# Substitutions in a minibinder against a Clostridium MORN repeat variant

The starting design was a helical minibinder of 66 residues, and it had no reliably modelled position on its target, a MORN repeat variant from Clostridium. Every structure and binding effect described here came from computation rather than experiment.

The target sequence was: MKNKILDMKYVIENGIDYDKLESEMFTDKLIEPESEKGYTGLVYESVSENQISGYAYYRDGYIDGEHVHFHLNGNVRSVVYKKDSVADGVYKMWNEENILIEEGENRLGIRIKYRKYNIAGRLIEEKKEPTATELKHMKIRESREKNNNI

The starting binder was: GEEAARRLAARFRIEYPGRYARAKAQLRAARASGRDEEEVLRIKLPDDFMPEFGKVDASDVIEAIL

The two are predicted to dock like this:
């Protein structure tokens, strides 16, 4: 079941500040400073003492699950499902006034379908399926994914 | 142009100060070692910056950070 967006206070109390971890040089992998092991757990990024810009669960140094970002006014900006920090799954995006402006689905970092809305809530653009070029790129990435897992 | 790149860099610093600090340090290291600075920036920018980043010159953003 896809869970609702976590409260910022809960995230701060139960997660770790991004600034307490280290990044591997030239990658986005988060590691524990002493062990250099990939971090596993809830991580948040601070704007100020009581305000975060976002959070995600990390598994072995990379995002695994819903990556949530907030606008500076505290309203949700986006929710993007990720596997190993690559967008893969459903996503939604809102403007600063809580108006849904886009929703869709990613596969291996490619937006394979989406709906975009104007501020009045009317559908202004829809992509129902990947393009032929995107399908070819997806096949290549899926092949690499299988080889790396084998 | 350059002004849009400066706005993006400022938004990055304001919204993600910890990640911005790390990005700045890694960009300096990349420059010193001759690594691809644009690739480093793409790794460090949050996903929600990618549409705006695609409309500006990456080198202008990097200079605004450094």
């Amino acid at each position: 079941m896809k869970n609702k967006i976590l409260d910022m206070k809960y995230v701060i109390e139960n997660g770790i500040d991004y600034d307490k971890l280290e990044s591997e040089m030239f990658t986005d992998k988060l590691i524990e400073p002493e062990s250099e092991k990939g971090y596993t757990g809830l991580v948040y990024e601070s704007v100020s003492e009581n305000q975060i810009s976002g959070y995600a669960y990390y598994r072995d140094g990379y995002i695994d699950g819903e990556h949530v970002h907030f606008h500076l006014n505290g309203n949700v900006r986006s929710v993007v499902y990720k596997k190993d920090s690559v967008a893969d799954g459903v996503y939604k995006m809102w403007n600063e006034e809580n108006i849904l402006i886009e929703e869709g689905e990613n596969r291996l970092g490619i937006r394979i379908k989406y709906r975009k809305y104007n501020i009045a809530g009317r559908l202004i653009e829809e992509k129902k399926e990947p393009t032929a070029t995107e399908l070819k790129h997806m096949k290549i990435r899926e092949s690499r994914e299988k080889n790396n897992n084998i | 142009g350059e002004e849009a790149a400066r706005r993006l860099a400022a938004r990055f610093r304001i919204e993600y100060p910890g990640r911005y600090a790390r990005a700045k340090a890694q960009l300096r290291a990349a420059r010193a070692s001759g690594r691809d600075e644009e690739e480093v920036l793409r790794i460090k920018l949050p996903d929600d910056f990618m549409p705006e980043f695609g409309k500006v010159d990456a080198s202008d953003v990097i200079e605004a950070i450094l």

Each mutant carried two substitutions in the binder and was compared with the parent sequence, meaning the best design up to that point.

## Ile14→Tyr and Arg19→Gln

We began with Ile14→Tyr in helix 1 and Arg19→Gln in helix 2, where neither original residue had an identifiable partner. The prediction was that, if edited this way, the binder would bind less strongly. The mutant could not be placed reliably either, so contacts offered no explanation.

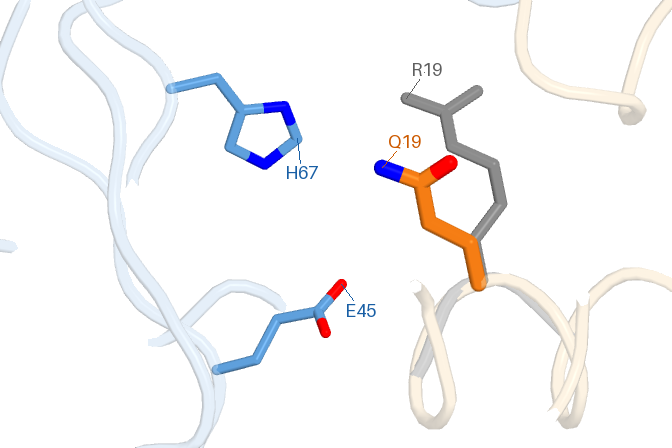
Arg19→Gln near target Glu45 and His67, with the old binder overlaid on the new pose (old side chain gray, new orange, target residues blue). Throughout, dashed lines are the polar contacts of just the one model drawn; the discussion ignores those that don't recur across predictions.

## Arg22→Trp and Arg35→Trp

Arg22→Trp in helix 2 and Arg35→Trp in the following loop exchanged charged side chains, their partners unknown, for large aromatic ones. The binder bearing them was predicted to engage the target less tightly than the parent sequence. Its position stayed uncertain, as did the cause.

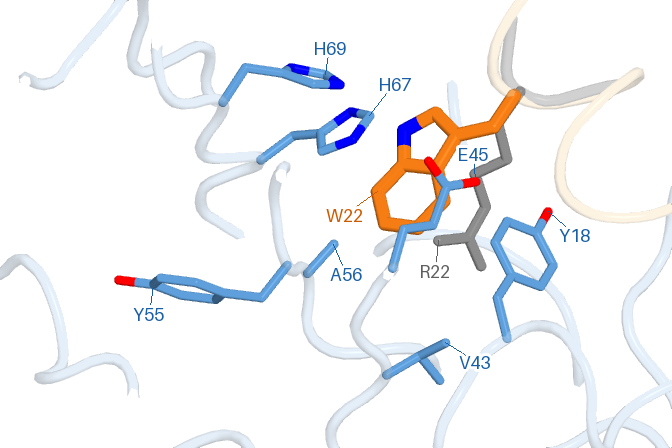
Arg22→Trp near target Tyr18, Glu45, Tyr55 and His69, with the old binder overlaid on the new pose.

## Ile14→Phe and Arg19→Tyr

Ile14→Phe and Arg19→Tyr put rings at two positions that still had no assignable contacts. Assessed for predicted binding, this mutant underperformed the parent sequence. There was again no dependable structure to interpret, and the starting design remained the parent.

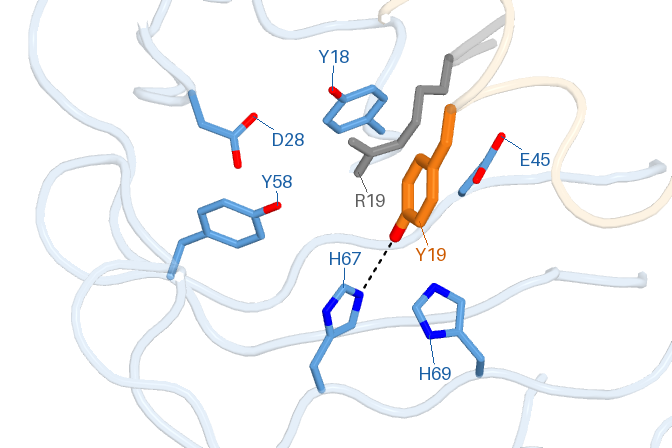
Arg19→Tyr with target Tyr18, Glu45, His67 and His69.

## Ala29→Leu and Ile43→Leu

Ala29→Leu enlarged a side chain in helix 2, and Ile43→Leu moved a branch point in helix 3. Neither old residue had known contacts. When introduced together, they greatly improved predicted binding, and the mutant became the parent sequence.

The binder now had a well-defined position, with Leu29 against target Met25 and Leu43 against target Phe26 and Thr27. Covering the nonpolar side chains of this target loop probably helped anchor it, though neither substitution could be credited alone.

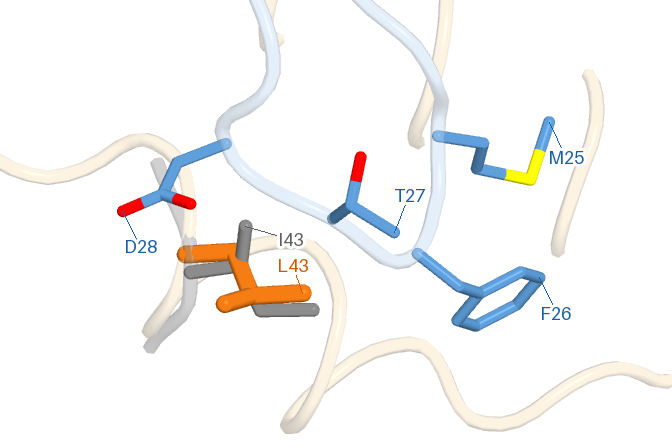
Ile43→Leu beside target Met25, Phe26, Thr27 and Asp28.

## Asp47→Trp and Asp48→His

Next came Asp47→Trp and Asp48→His in helix 4. Asp47 had formed a salt bridge with target Lys82, while Asp48 had paired with target Arg77 and rested against both it and His69. If changed this way, the binder was expected to bind far less strongly.

Trp47 found no lasting partner, and His48 lay against target Val80. Both salt bridges were gone, suggesting that rings were a poor exchange for the acids beside this positively charged patch.

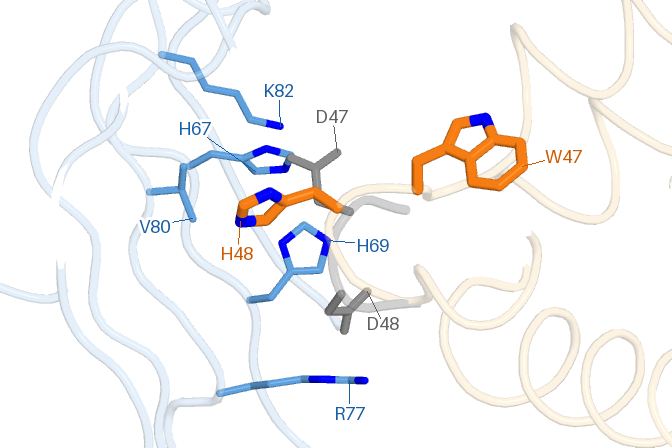
Asp47→Trp and Asp48→His with target His69, Arg77, Val80 and Lys82.

## Arg11→Glu and Asp47→Phe

Arg11→Glu reversed a positive charge in helix 1 that had sat near the likewise positive target Arg77, and Asp47→Phe replaced the partner of target Lys82. The binder bearing both was modelled as engaging far less tightly than the parent sequence.

Glu11 made no persistent contact. Phe47 reached target Val80, Tyr91, Met93 and Arg111, but binder Gln26 and Glu39 let go of the target loop. Both mutants lacking Asp47 had fared badly, which suggested that its salt bridge mattered, although neither isolated it.

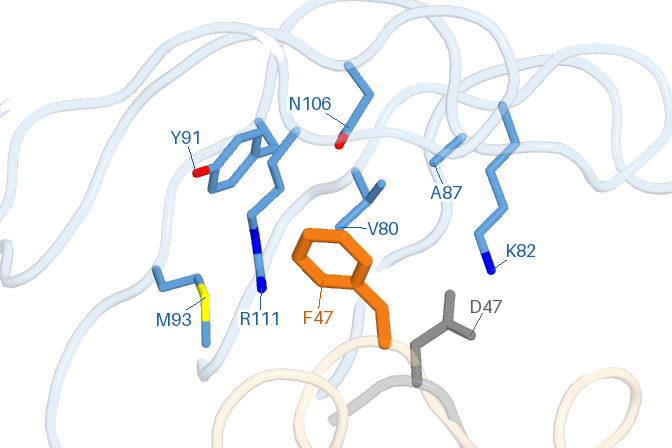
Asp47→Phe among target Val80, Lys82, Tyr91, Met93 and Arg111.

## Pro17→Lys and Arg22→Ile

Pro17→Lys and Arg22→Ile both fell in helix 2. Pro17 had rested on target Val47, while Arg22 had lain against target Tyr18 and hydrogen-bonded to the target's Ser23 and Leu21 backbone. On assessment, the mutant fell far below the parent sequence in predicted binding.

Lys17 hydrogen-bonded to the backbone of target Val47. Ile22 still touched target Tyr18, but its side chain could donate no hydrogen bonds, and binder Tyr16 lost contact with target Ser53. Losing arginine's polar reach, or proline's rigidity at the start of the helix, may have been responsible.

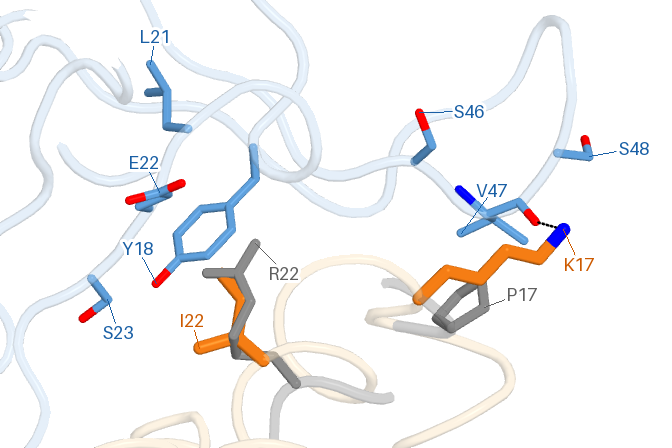
Pro17→Lys and Arg22→Ile with target Tyr18, Leu21, Ser23 and Val47.

## Leu29→Arg and Arg35→Met

Leu29→Arg changed a residue that had leaned on target Met25, and Arg35→Met one that had leaned on target Phe26. Introduced into the binder, the pair improved computed binding, and both were carried forward.

Arg29 only grazed target Met25, but Met35 lay against both Met25 and Phe26 of the target. Flexible, nonpolar methionine plausibly suited that patch, though its share was not separated out. Binder Lys44 also gained a hydrogen bond to target Ser23, but so had it in the three preceding mutants, making that an unlikely explanation alone.

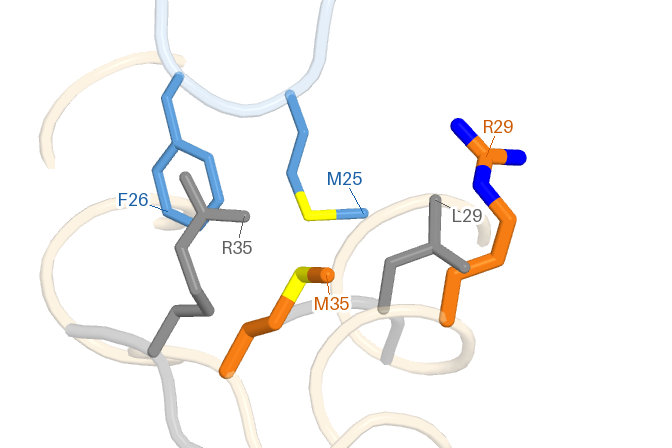
Leu29→Arg and Arg35→Met beside target Met25 and Phe26.

## Arg19→Leu and Asp36→Ala

Arg19→Leu replaced a residue that had touched target Tyr18 and formed a salt bridge with target Glu45. Asp36→Ala trimmed a loop residue that had only brushed target Phe26. If given these substitutions, the binder was predicted to bind far less strongly.

It no longer had a trustworthy position on the target. Leucine cannot pair with glutamate, so the missing salt bridge seemed a likelier cause than the change at marginal position 36.

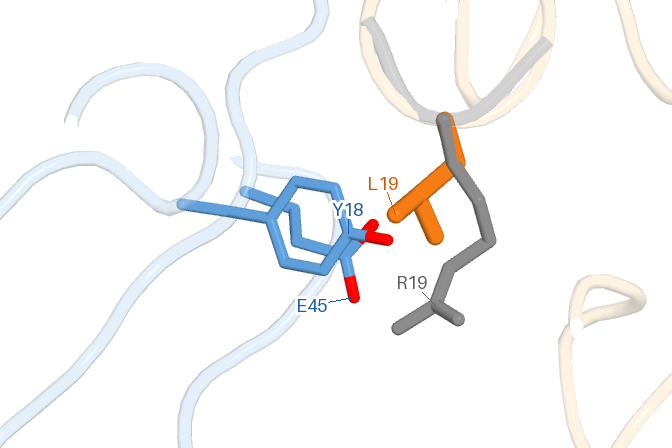
Arg19→Leu near target Tyr18 and Glu45, with the mutant overlaid on the parent's pose.

## Arg11→Met and Tyr16→Gln

Arg11→Met removed the positive charge near target Arg77. Tyr16→Gln replaced an aromatic loop residue that had nestled against target Glu45, Ser53 and His69, hydrogen-bonding to the histidine. The binder bearing these was expected to engage far less tightly than the parent sequence.

No reliable complex emerged. Glutamine can form hydrogen bonds but lacks tyrosine's broad face, and that loss may have outweighed any relief of charge repulsion.

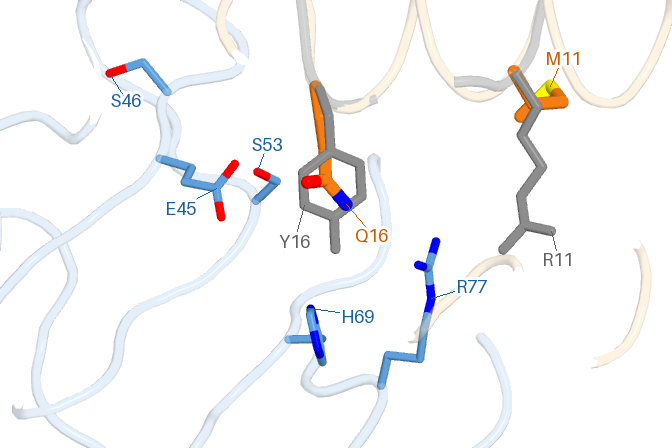
Arg11→Met and Tyr16→Gln near target Glu45, Ser53, His69 and Arg77, with the mutant overlaid on the parent's pose.

## Gln26→Arg and Asp36→Tyr

Gln26→Arg altered a helix 2 residue that had hydrogen-bonded to the backbone of target Ser23 and touched target Met25. Asp36→Tyr added a ring at the fringe of target Phe26. Once assessed, the mutant underperformed the parent sequence by a wide predicted margin.

Its placement was too uncertain to read contacts from. Perhaps the longer, charged arginine did not fit where glutamine had, though the tyrosine could also have contributed.

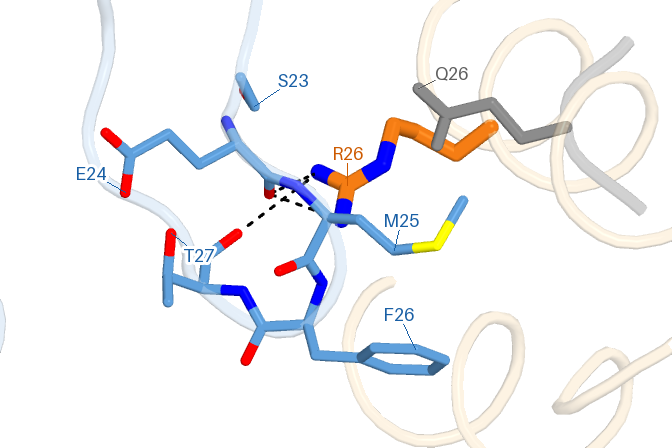
Gln26→Arg with target Ser23, Glu24, Met25 and Phe26.

## Tyr16→Lys and Ala30→Leu

Tyr16→Lys replaced the ring beside target Glu45, Ser53 and His69, while Ala30→Leu enlarged a helix 2 residue in faint contact with target Met25. When introduced, they severely impaired predicted binding.

The binder again lacked a settled position. This fitted a need for tyrosine at position 16, but crowding at position 30 was also possible.

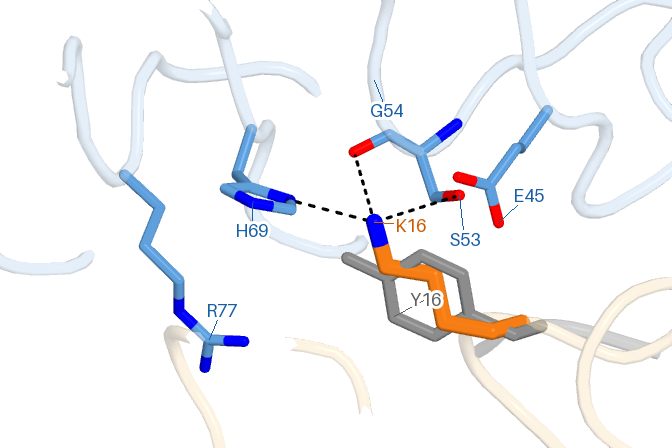
Tyr16→Lys with target Glu45, Ser53, His69 and Arg77.

## Arg22→Leu and Gln26→Val

Arg22→Leu and Gln26→Val made helix 2 more hydrophobic. In this parent, Arg22 had hydrogen-bonded to the target's Tyr18 and Leu21 backbone, and Gln26 to the target's Ser23 backbone. If so edited, the binder was computed to bind far less strongly.

The new contacts could not be established. Exposed backbone needs polar partners, so these hydrocarbon side chains probably left that stretch of the target unsatisfied.

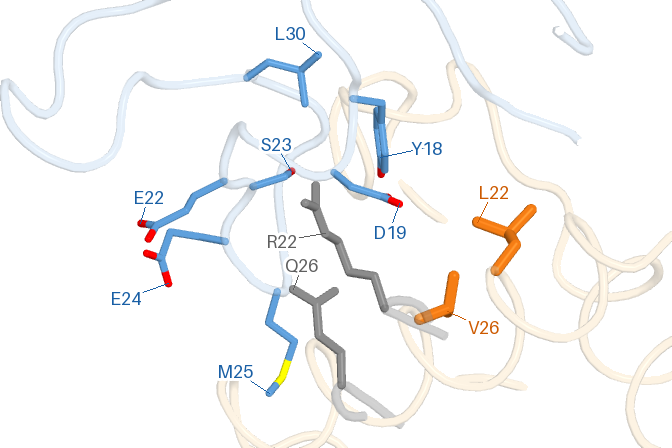
Arg22→Leu and Gln26→Val near target Tyr18, Ser23 and Met25, with the mutant overlaid on the parent's pose.

## Asp36→Val and Val40→Leu

Asp36→Val changed the residue skimming target Phe26, and Val40→Leu lengthened a helix 3 residue that had touched both target Met25 and Phe26. The binder bearing them was predicted to hold the target less tightly than the parent sequence.

Val36 had no stable contact, and Leu40 reached only target Met25. Binder Met35 lost target Met25, and binder Glu39 lost target Phe26. The longer leucine may have disturbed a closely fitted cluster.

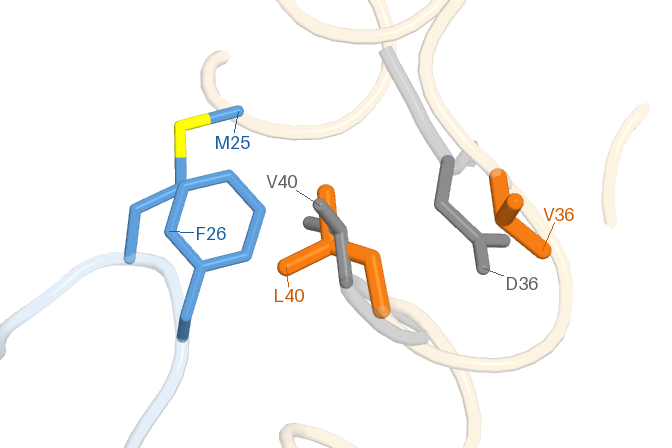
Asp36→Val and Val40→Leu beside target Met25 and Phe26.

## Leu43→Ile and Asp48→Pro

Leu43→Ile restored the starting residue where leucine, in this parent, touched only target Phe26. Asp48→Pro replaced an acid that had contacted target His69 and paired with target Arg77. Introduced together, they improved modelled binding, giving a new parent sequence.

Ile43 spanned target Phe26, Thr27 and Asp28, and Pro48 sat against target His69 and Arg77. Binder Lys44 traded its hydrogen bond to target Ser23 for one to the target's Met25 backbone. The salt bridge at position 48 was apparently dispensable, perhaps offset by broader packing or proline's stiffness.

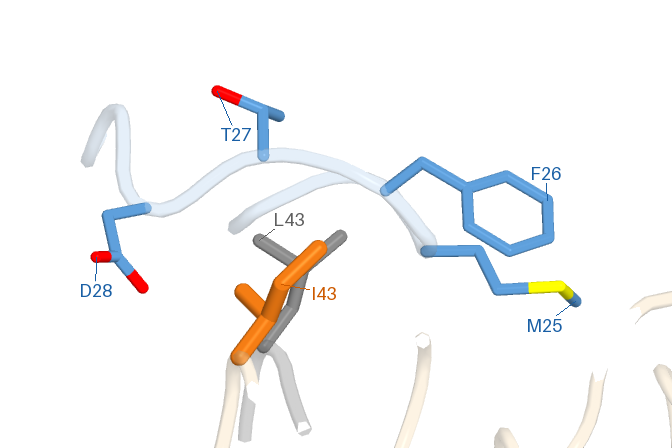
Leu43→Ile with target Met25, Phe26, Thr27 and Asp28.

## Arg19→Glu and Arg22→Tyr

Arg19→Glu reversed the charge paired with target Glu45, and Arg22→Tyr replaced the donor to the backbone of target Tyr18 and Leu21. If it carried both, the binder was expected to bind far less strongly.

The binder shifted on the target. Glu19 lay against target Glu45 and hydrogen-bonded to target His69, while Tyr22 bonded to target Ser23. Binder Glu15, Tyr16 and Pro17 each lost a contact. Setting acid against acid, along with losing the backbone bonds, probably disfavored the earlier fit.

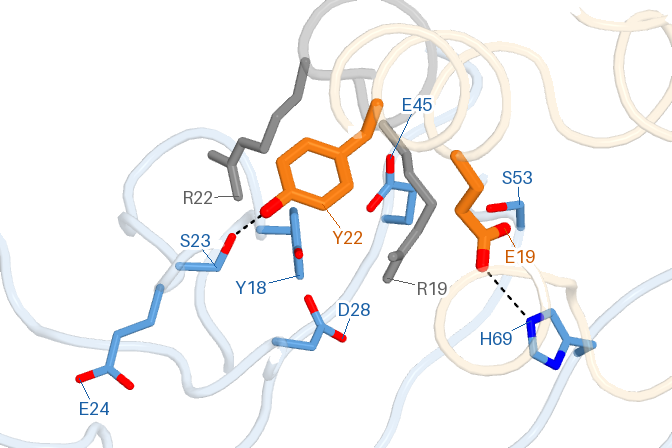
Arg19→Glu and Arg22→Tyr with target Tyr18, Ser23, Glu45 and His69.

## Asp36→Leu and Ile43→Tyr

Asp36→Leu sat at the edge of target Phe26, and Ile43→Tyr replaced the residue spanning target Phe26 to Asp28. Assessed for predicted binding, the mutant performed about like the parent sequence, which was kept.

Tyr43 met the same target residues as isoleucine had, and Leu36 remained peripheral. Both positions appeared tolerant, unless opposing effects had cancelled.

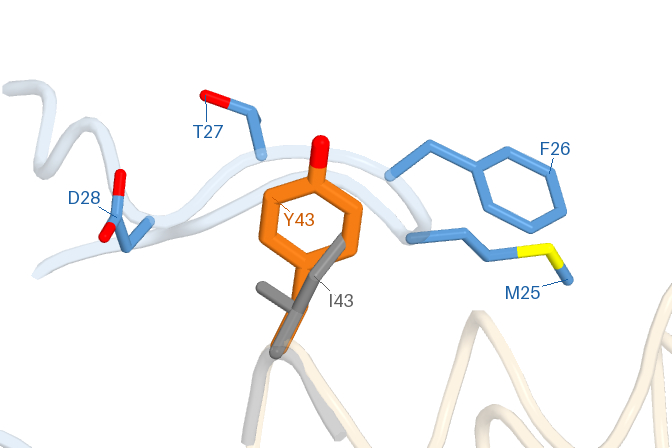
Ile43→Tyr beside target Met25, Phe26, Thr27 and Asp28.

## Glu15→Gln and Tyr16→Arg

Glu15→Gln neutralized a helix 1 residue that had a salt bridge to target Arg77 and a backbone hydrogen bond to target Ser53. Tyr16→Arg replaced the ring against target Ser53 and His69. When introduced, the pair greatly impaired predicted binding.

Gln15 touched target Leu72 and hydrogen-bonded to target Arg77, while Arg16 formed a salt bridge with target Glu45. These contacts apparently could not make up for the original charge pair and the tyrosine.

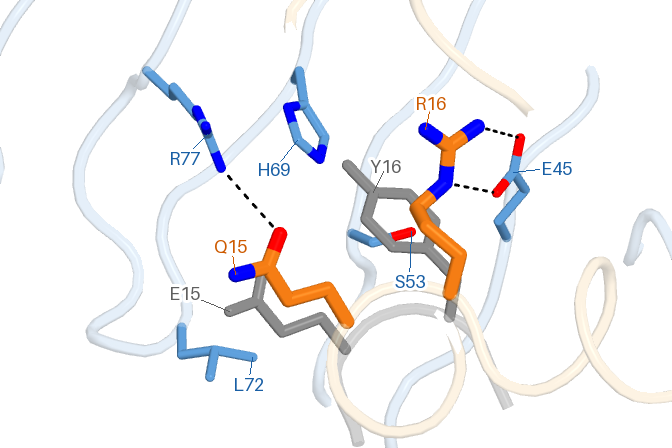
Glu15→Gln and Tyr16→Arg with target Glu45, Ser53, His69, Leu72 and Arg77.

## Ala29→Arg, Arg35→Met and Asp48→Pro together

The best design overall was the mutant made by Leu43→Ile and Asp48→Pro. It differed from the start by Ala29→Arg, Arg35→Met and Asp48→Pro, since position 43 had returned to isoleucine. It had a confidently modelled interface and far better predicted binding than the start.

Its sequence was: GEEAARRLAARFRIEYPGRYARAKAQLRRARASGMDEEEVLRIKLPDPFMPEFGKVDASDVIEAIL

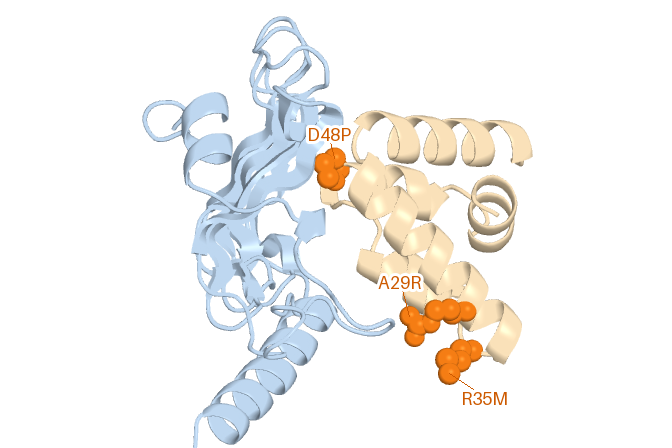
The whole final complex, with the target pale blue, the binder pale orange and side chains that differ from the start as orange spheres.

## What this target wanted from a binder

The predictions favored a fitted, largely nonpolar surface around target Met25 and Phe26, supplied by binder Ala30, Met35, Val40 and Ile43. Binder position 43 accommodated isoleucine, leucine or tyrosine, and position 29 leucine or arginine. The target's nearby backbone called for hydrogen-bond donors, provided by binder Arg22, Gln26 and Lys44.

Across the target's strands, the predictions favored binder Tyr16 against target Ser53 and His69, Pro17 on target Val47, and Pro48 against target His69 and Arg77. They also favored complementary charges, with binder Glu15, Arg19 and Asp47 facing target Arg77, Glu45 and Lys82, respectively.

Because substitutions came in pairs, each single-position preference remained an inference. With that caution, the predictions argued against removing those charge pairs, replacing binder Tyr16 with a flexible polar residue, enlarging binder Ala30 or Val40, and trading the hydrogen bonds of binder Arg22 and Gln26 for hydrophobic side chains.